Scientist: The target is a fimbrial protein from Gammaproteobacteria, possibly just one domain of it.

Target sequence: MKIRSPLLYLFLATTLIAFSAGATTTTIRVSGEILPETCDINTDNLNQDIDLGEYSVTDFPTAGSVTKMVPFSLEMTNCTAGISAAKMRFSGTSLNSTIFALQGGGGDIGLELLNAGGQPLVPGALNRYTLNGGDNTLSFSMRLKSVKSSVTPGDLSATIFMDIEYE

Starting nanobody, numbered sequentially rather than by an antibody scheme: QVQLVESGGGLVQAGGSLRLSCAASGITSSIDANGWYRQAPGKERELVAGILTDGSRTYYADSVKGRFTISRDNAKNTVYLQMNSLKPEDTAVYYCAAYNTTKKYNIYWGQGTQVTVSS

Backbone model:
């Protein structure tokens, strides 16, 4: 696997430039940066407030009650050649092993992030996604989930940090 | 382009304290969050603490909650990690991160600073 700089990629060498008869040899000094393999990630639908809708306490009659799934996606473009996978982690305060804690909820309700297959994304866990050549879209969803049999009304919010490593 | 430079790492005895600093330079107006990650030998890197640049929200990993405090001086474009009650398990390279979460997500990384906690 090669790492290439889009700014400058030079060979440090005694570089021989091909000549016609009578030409001179030029030595080119190589300098550059090794840039990591990466993709451009479009997060427009993550950089905006995601509206999970308005909910009543009666929508959560038992522990484990859930709201409607709200989709979001990451659009990955201009990936460095040779990238075949992304390992992604969503970090945030956990309410339990599969649910992120919310501010404002008193611990009664959490945020569940889900993969495209509807499986929970565990807070802090690293998940691997195969990337194809060209552009890729990674699809997710989120919903509120109660962890108690009654919930306190209030404004809810969360801040979730994301990081990505490429292979 | 944003450059991040960490400082404040070193060797400290268990129970001691260190304060890490991360100074940002370059085009910093697009940064809306900061984080401290750590990576111990043979381990995956992990987010230890995070902060929004408006100061409204912080995050701490369970392993450091109550012992570490992240803070930011917006006038100096500097983020800090106050590490108290250090344990040998806190030994790692600590990396500062700055997040651009606008249209094009990006994380800028510092070069890392070694923290070693001896028993």

Where is the site?

Colleague: Mainly on target strands carrying D40 and I41, R89 and S91, and F161 through Y166, plus neighboring loops. Every structure and binding outcome here is a prediction from modeling, not a measurement.

Scientist: Edited positions are always the binder's, and the residues they touch are the target's. The first step is L to N at position 52 in CDR2 and Y to L at 105 in CDR3. L52 grazes T159; Y105 pairs backbones with I41 and lies against I41, T43 and M162. Is less affinity predicted?

Colleague: Yes, far less, and no reliable pose emerges. Losing the ring may matter, but the edits come together. The starting design remains our template, the best so far.

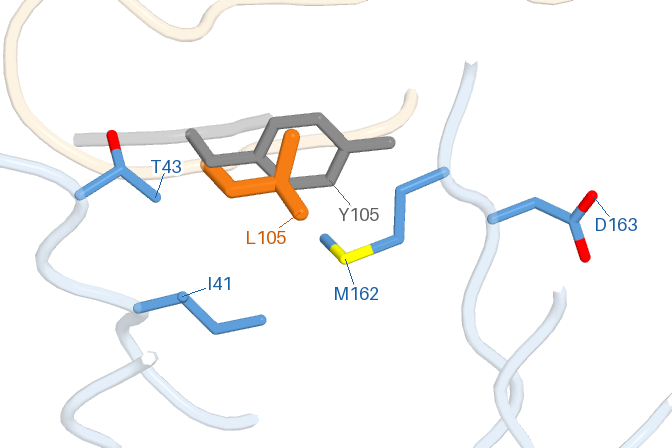
Y to L at 105 near I41, T43 and M162, with old side chains gray, new ones orange and target residues blue. The close-ups each come from a single predicted structure, whose polar contacts are dashed; the text counts only contacts that most of the models share.

Scientist: Next, D to N at 32 in CDR1, with T to F at 101 and I to T at 107 in CDR3. D32 has no lasting contact, T101 makes a backbone hydrogen bond to N47, and I107 touches D163. Is the modeled complex stronger or weaker?

Colleague: Much weaker, with no dependable placement to explain why.

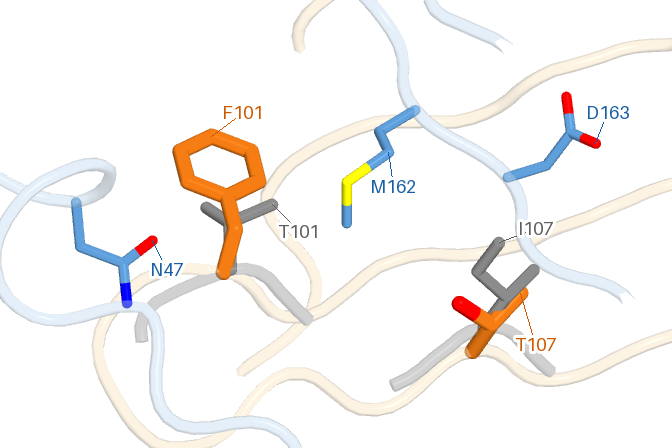
T to F at 101 and I to T at 107, overlaid on the earlier pose near N47 and D163.

Scientist: If we swap in D to N at 32, Y to W at 105 and I to Q at 107, replacing residues we've already met, does the predicted hold change?

Colleague: Yes, it holds better, and this becomes the template. The pose shifts: W105 keeps the backbone pairing, reaches I164 and hydrogen-bonds to N47. Q107 bonds to I164's backbone, while N32 brushes N47 and Q48. A broader ring and an amide plausibly suit these strands, though the credit is shared.

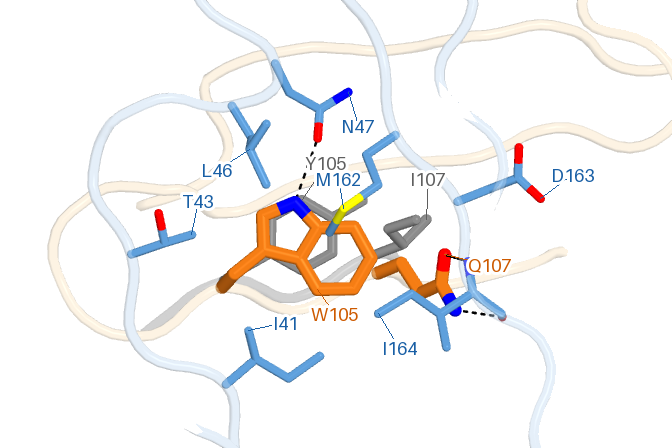
Y to W at 105 and I to Q at 107 beside I41, N47 and I164.

Scientist: Would L to M at 52 and Y to F at 59, both in CDR2, tighten or loosen the computed grip? L52 rests on Q48, D49 and T159, and Y59 on G92, T93 and F161.

Colleague: Loosen it. F59 keeps those partners, but M52 finds no steady one, so lost leucine packing may be responsible.

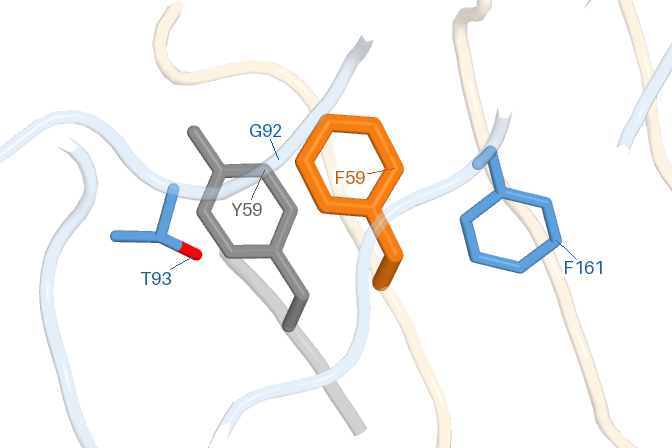
Y to F at 59 beside G92, T93 and F161.

Scientist: Now N to L at 32, which brushes N47 and Q48, and Y to Q at that same 59. The prediction?

Colleague: Decline, a large one. L32 has no stable partner. Q59 bonds to S91's backbone and keeps F161 but leaves G92 and T93, suggesting a hydrogen bond cannot replace the ring's coverage.

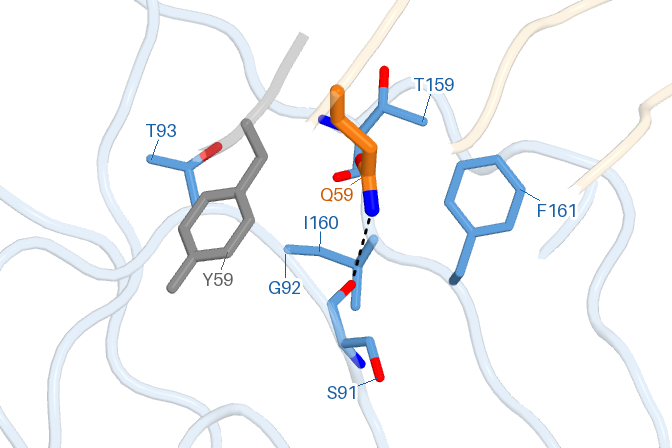
Y to Q at 59 near S91, G92, T93 and F161.

Scientist: Predicted verdict on Y to S at 59 and T to S at 101, where threonine skims T43, L46 and Q48?

Colleague: Very detrimental, without a trustworthy pose. Serine is probably too small to cover the tyrosine's patch.

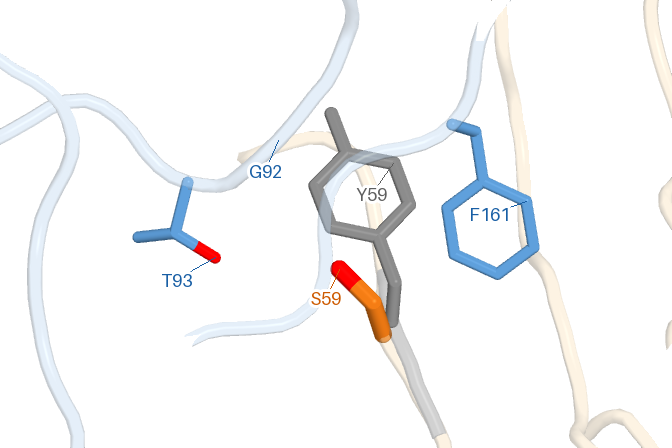
Y to S at 59, overlaid on the earlier pose near G92, T93 and F161.

Scientist: Take N to L at 32 again, with Y to F at 99, a CDR3 residue leaning on N47. Does computed affinity drop?

Colleague: No, it rises, giving a new template. F99 settles against F161 in a shifted pose, while L32 lacks a steady contact. Aromatic packing may help, though neither edit is isolated.

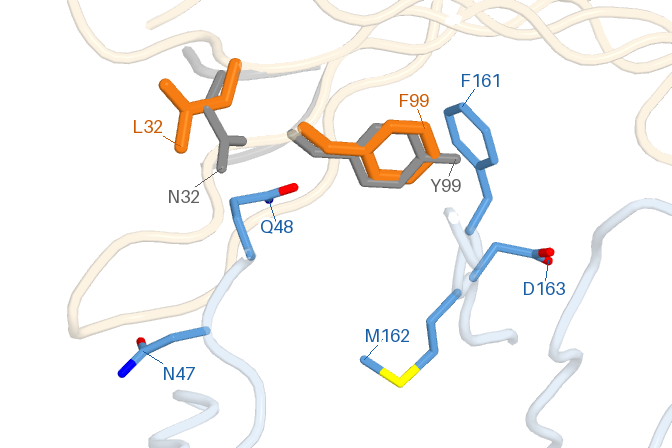
Y to F at 99 and N to L at 32 near N47, Q48 and F161.

Scientist: Then R to S at 57 in CDR2 and W to V at 105. R57 hydrogen-bonds to Q103, S157 and T159; W105 covers I41, M162, D163 and I164. Is the complex predicted to strengthen or weaken?

Colleague: Weaken, greatly. S57 reaches only T159 and V105 only I41. Both seem too short to bridge their former partners.

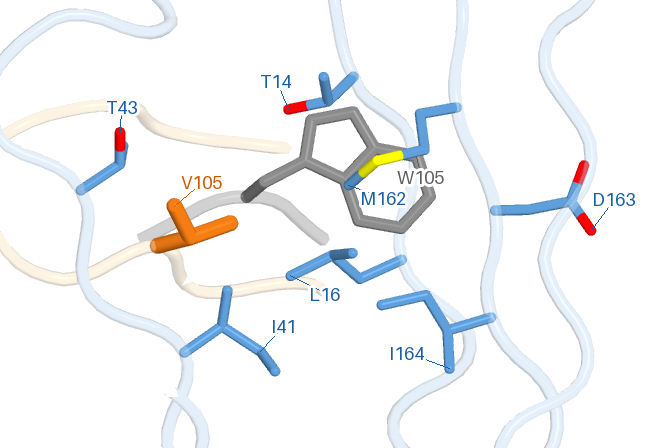
W to V at 105 near I41, M162 and I164.

Scientist: Suppose we swap G to L at 50 in CDR2, F to Y at 99 and T to V at 101. G50 grazes F161, F99 presses against it, and T101 brushes Q48. Any difference in modeled hold?

Colleague: It loses hold badly, with no convincing pose. Leucine might crowd the space glycine leaves.

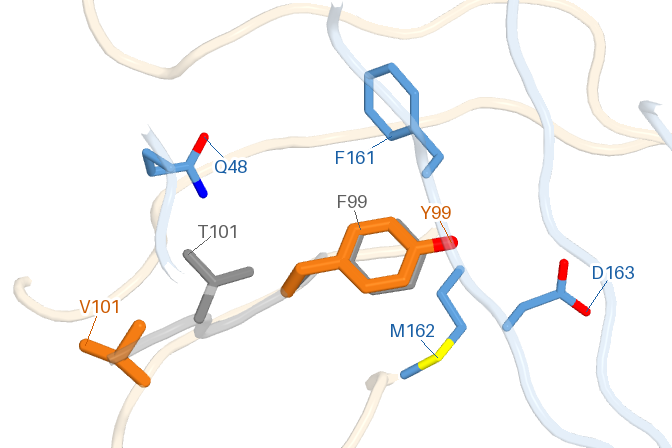
F to Y at 99 and T to V at 101, overlaid on the earlier pose near Q48 and F161.

Scientist: What about G to L at 50, F to A at 99 and Y to T at 59, whose ring now sits on G92 and T93? A tighter or looser predicted grip?

Colleague: Far looser, and the placement is uncertain. Removing two rings probably strips away useful packing.

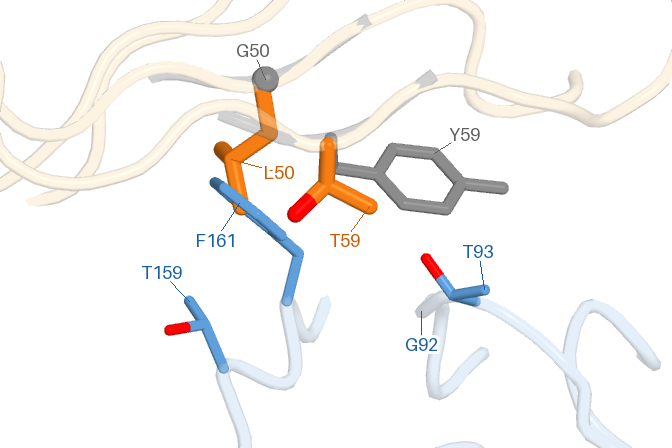
Y to T at 59 and G to L at 50, overlaid on the earlier pose near G92, T93 and F161.

Scientist: A verdict on the prediction for N to K at 34 in CDR1, G to Y at 50 and Q to F at 107? N34, like G50, grazes F161, and Q107 bonds to I164's backbone.

Colleague: Decline, and steep, with no credible pose. Phenylalanine's side chain cannot make that bond, and the other edits may crowd F161.

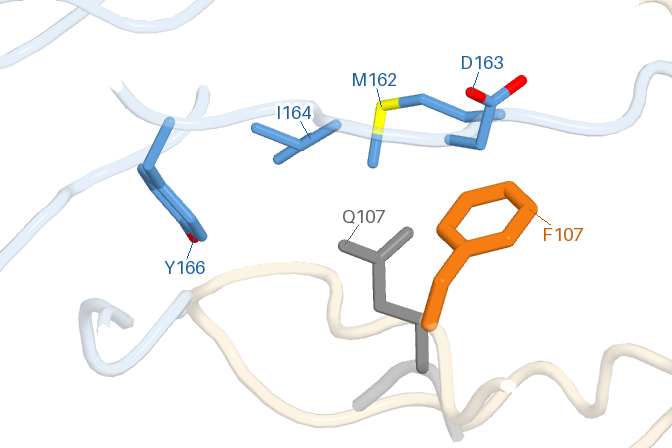
Q to F at 107, overlaid on the earlier pose near D163 and I164.

Scientist: And the computed verdict on Y to L at 59, over G92 and T93, with F to Y at 99, against F161?

Colleague: Strongly detrimental. Y99 keeps F161, but L59 moves to T159 and F161, and binder R57 loses its bond to S157. Leaving G92 and T93 may be costly.

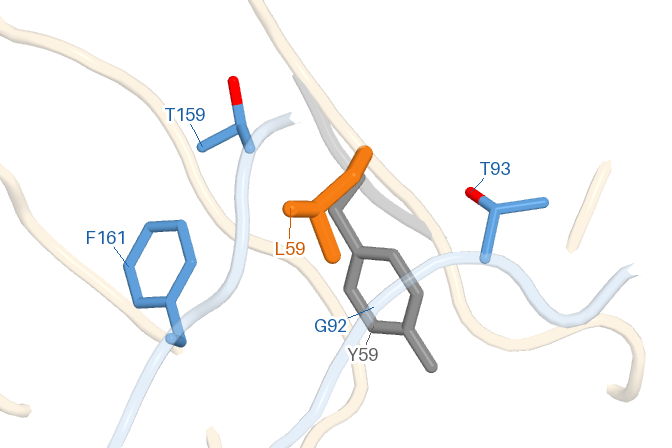
Y to L at 59 near G92, T93, T159 and F161.

Scientist: Does G to L at 50, by F161, plus L to E at 52, on T159, retain less predicted affinity?

Colleague: Yes, much less, and no pose is reliable. Besides possible crowding at 50, glutamate could be repelled by the target's D49.

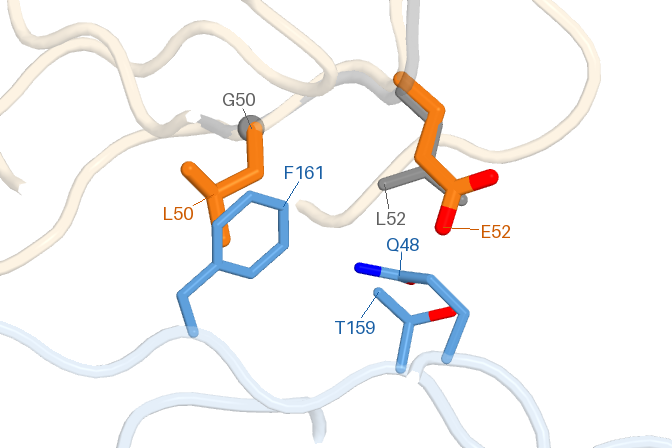
L to E at 52 and G to L at 50, overlaid on the earlier pose near T159 and F161.

Scientist: Do Y to H at 59 and W to M at 105, replacing the rings on T93 and I41, strengthen or weaken the modeled complex?

Colleague: They weaken it sharply. H59 touches G92 and F161 but misses T93. M105 keeps the backbone pairing and touches T43, but loses M162 through I164, so pairing alone seems insufficient.

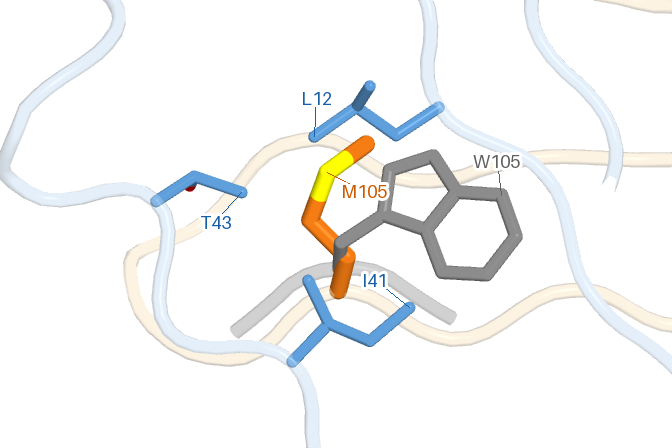
W to M at 105 near I41 and T43, with the old binder overlaid on the new pose.

Scientist: If we swap L to H at 52, against T159, and W to L at 105, spanning I41 to I164, does the predicted hold differ?

Colleague: It slips severely, leaving no dependable pose. That fits a need for a large ring at 105, though histidine may contribute.

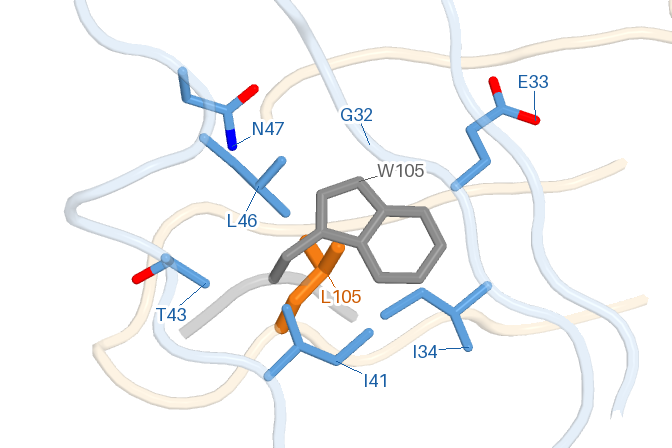
W to L at 105 near I41, T43, L46 and N47.

Scientist: Would L to I at 32, which has no steady partner, and G to T at 50, skimming F161, tighten or loosen the expected grip?

Colleague: Loosen it greatly. I32 remains unengaged. T50 meets F161, but the pose shifts and the binder's framework L47 loses F161, so the added bulk may displace better packing.

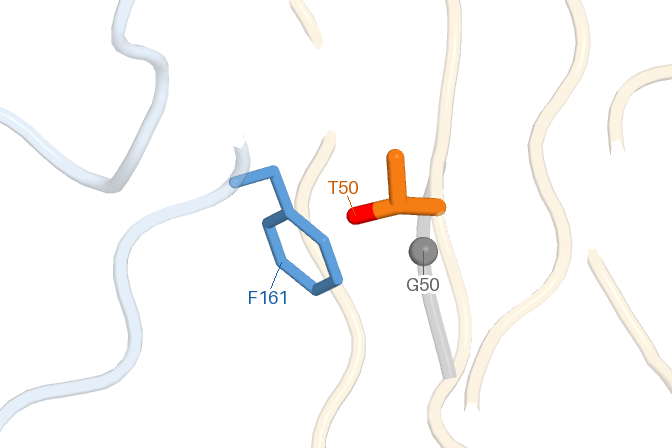
G to T at 50 beside F161.

Scientist: In CDR3, take N to V at 100, with no lasting contact, and K to H at 104, salt-bridged to D40. The prediction?

Colleague: Improvement, and this becomes the template. H104 rests against D40 without the salt bridge, and V100 stays unengaged. Binder L32 gains N47 and Q48, and binder A33 gains N47. The loops may settle better, but the edited residues' contacts don't explain the gain.

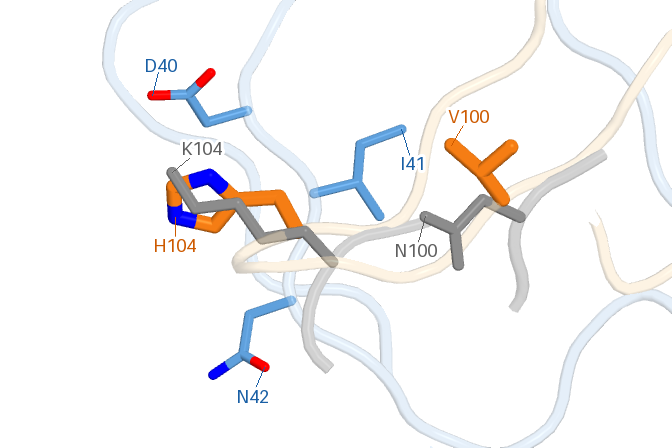
K to H at 104 and N to V at 100 near D40, I41 and N42.

Scientist: Predicted verdict on I to K at 51 in CDR2, L to I at 52 and F to P at 99? I51 grazes F161, L52 covers Q48, D49 and T159, and F99 now touches N47.

Colleague: Highly detrimental, with no trustworthy pose. Proline could distort CDR3, and lysine could disrupt CDR2's packing.

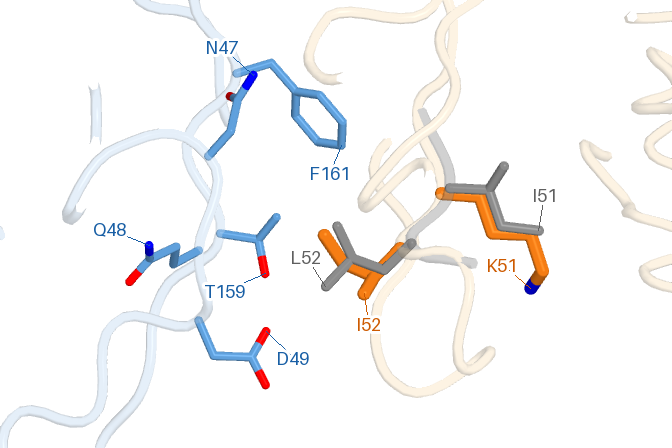
L to I at 52 and I to K at 51 near Q48, D49, T159 and F161.

Scientist: Which design is best overall?

Colleague: The current template, carrying L32, F99, V100, H104, W105 and Q107. It has a confident modeled interface and is predicted to bind far better than the start.

Final sequence: QVQLVESGGGLVQAGGSLRLSCAASGITSSILANGWYRQAPGKERELVAGILTDGSRTYYADSVKGRFTISRDNAKNTVYLQMNSLKPEDTAVYYCAAFVTTKHWNQYWGQGTQVTVSS

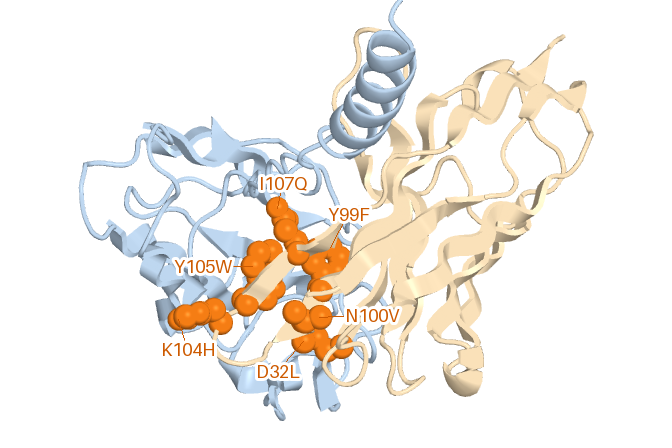
The final complex, with the target pale blue, the binder pale orange and side chains differing from the start as orange spheres.

Scientist: So what does this target want?

Colleague: The predictions favor tryptophan at binder position 105, pairing with I41's backbone and covering M162 and I164, alongside glutamine at 107 bonding to I164's backbone. They favor tyrosine at 59 over G92, T93 and F161, leucine at 52 against Q48, D49 and T159, and a long arginine at 57 reaching D49 and S157. L32 and F99 meet the target's N47, and H104 meets D40. In the binder's framework, never edited, R45 forms salt bridges with D163 and E165, while L47 covers F161.

Avoid smaller side chains at 59 and 105, replacing leucine 52, or adding bulk at glycine 50. Since edits always come in groups, these individual preferences remain inferences.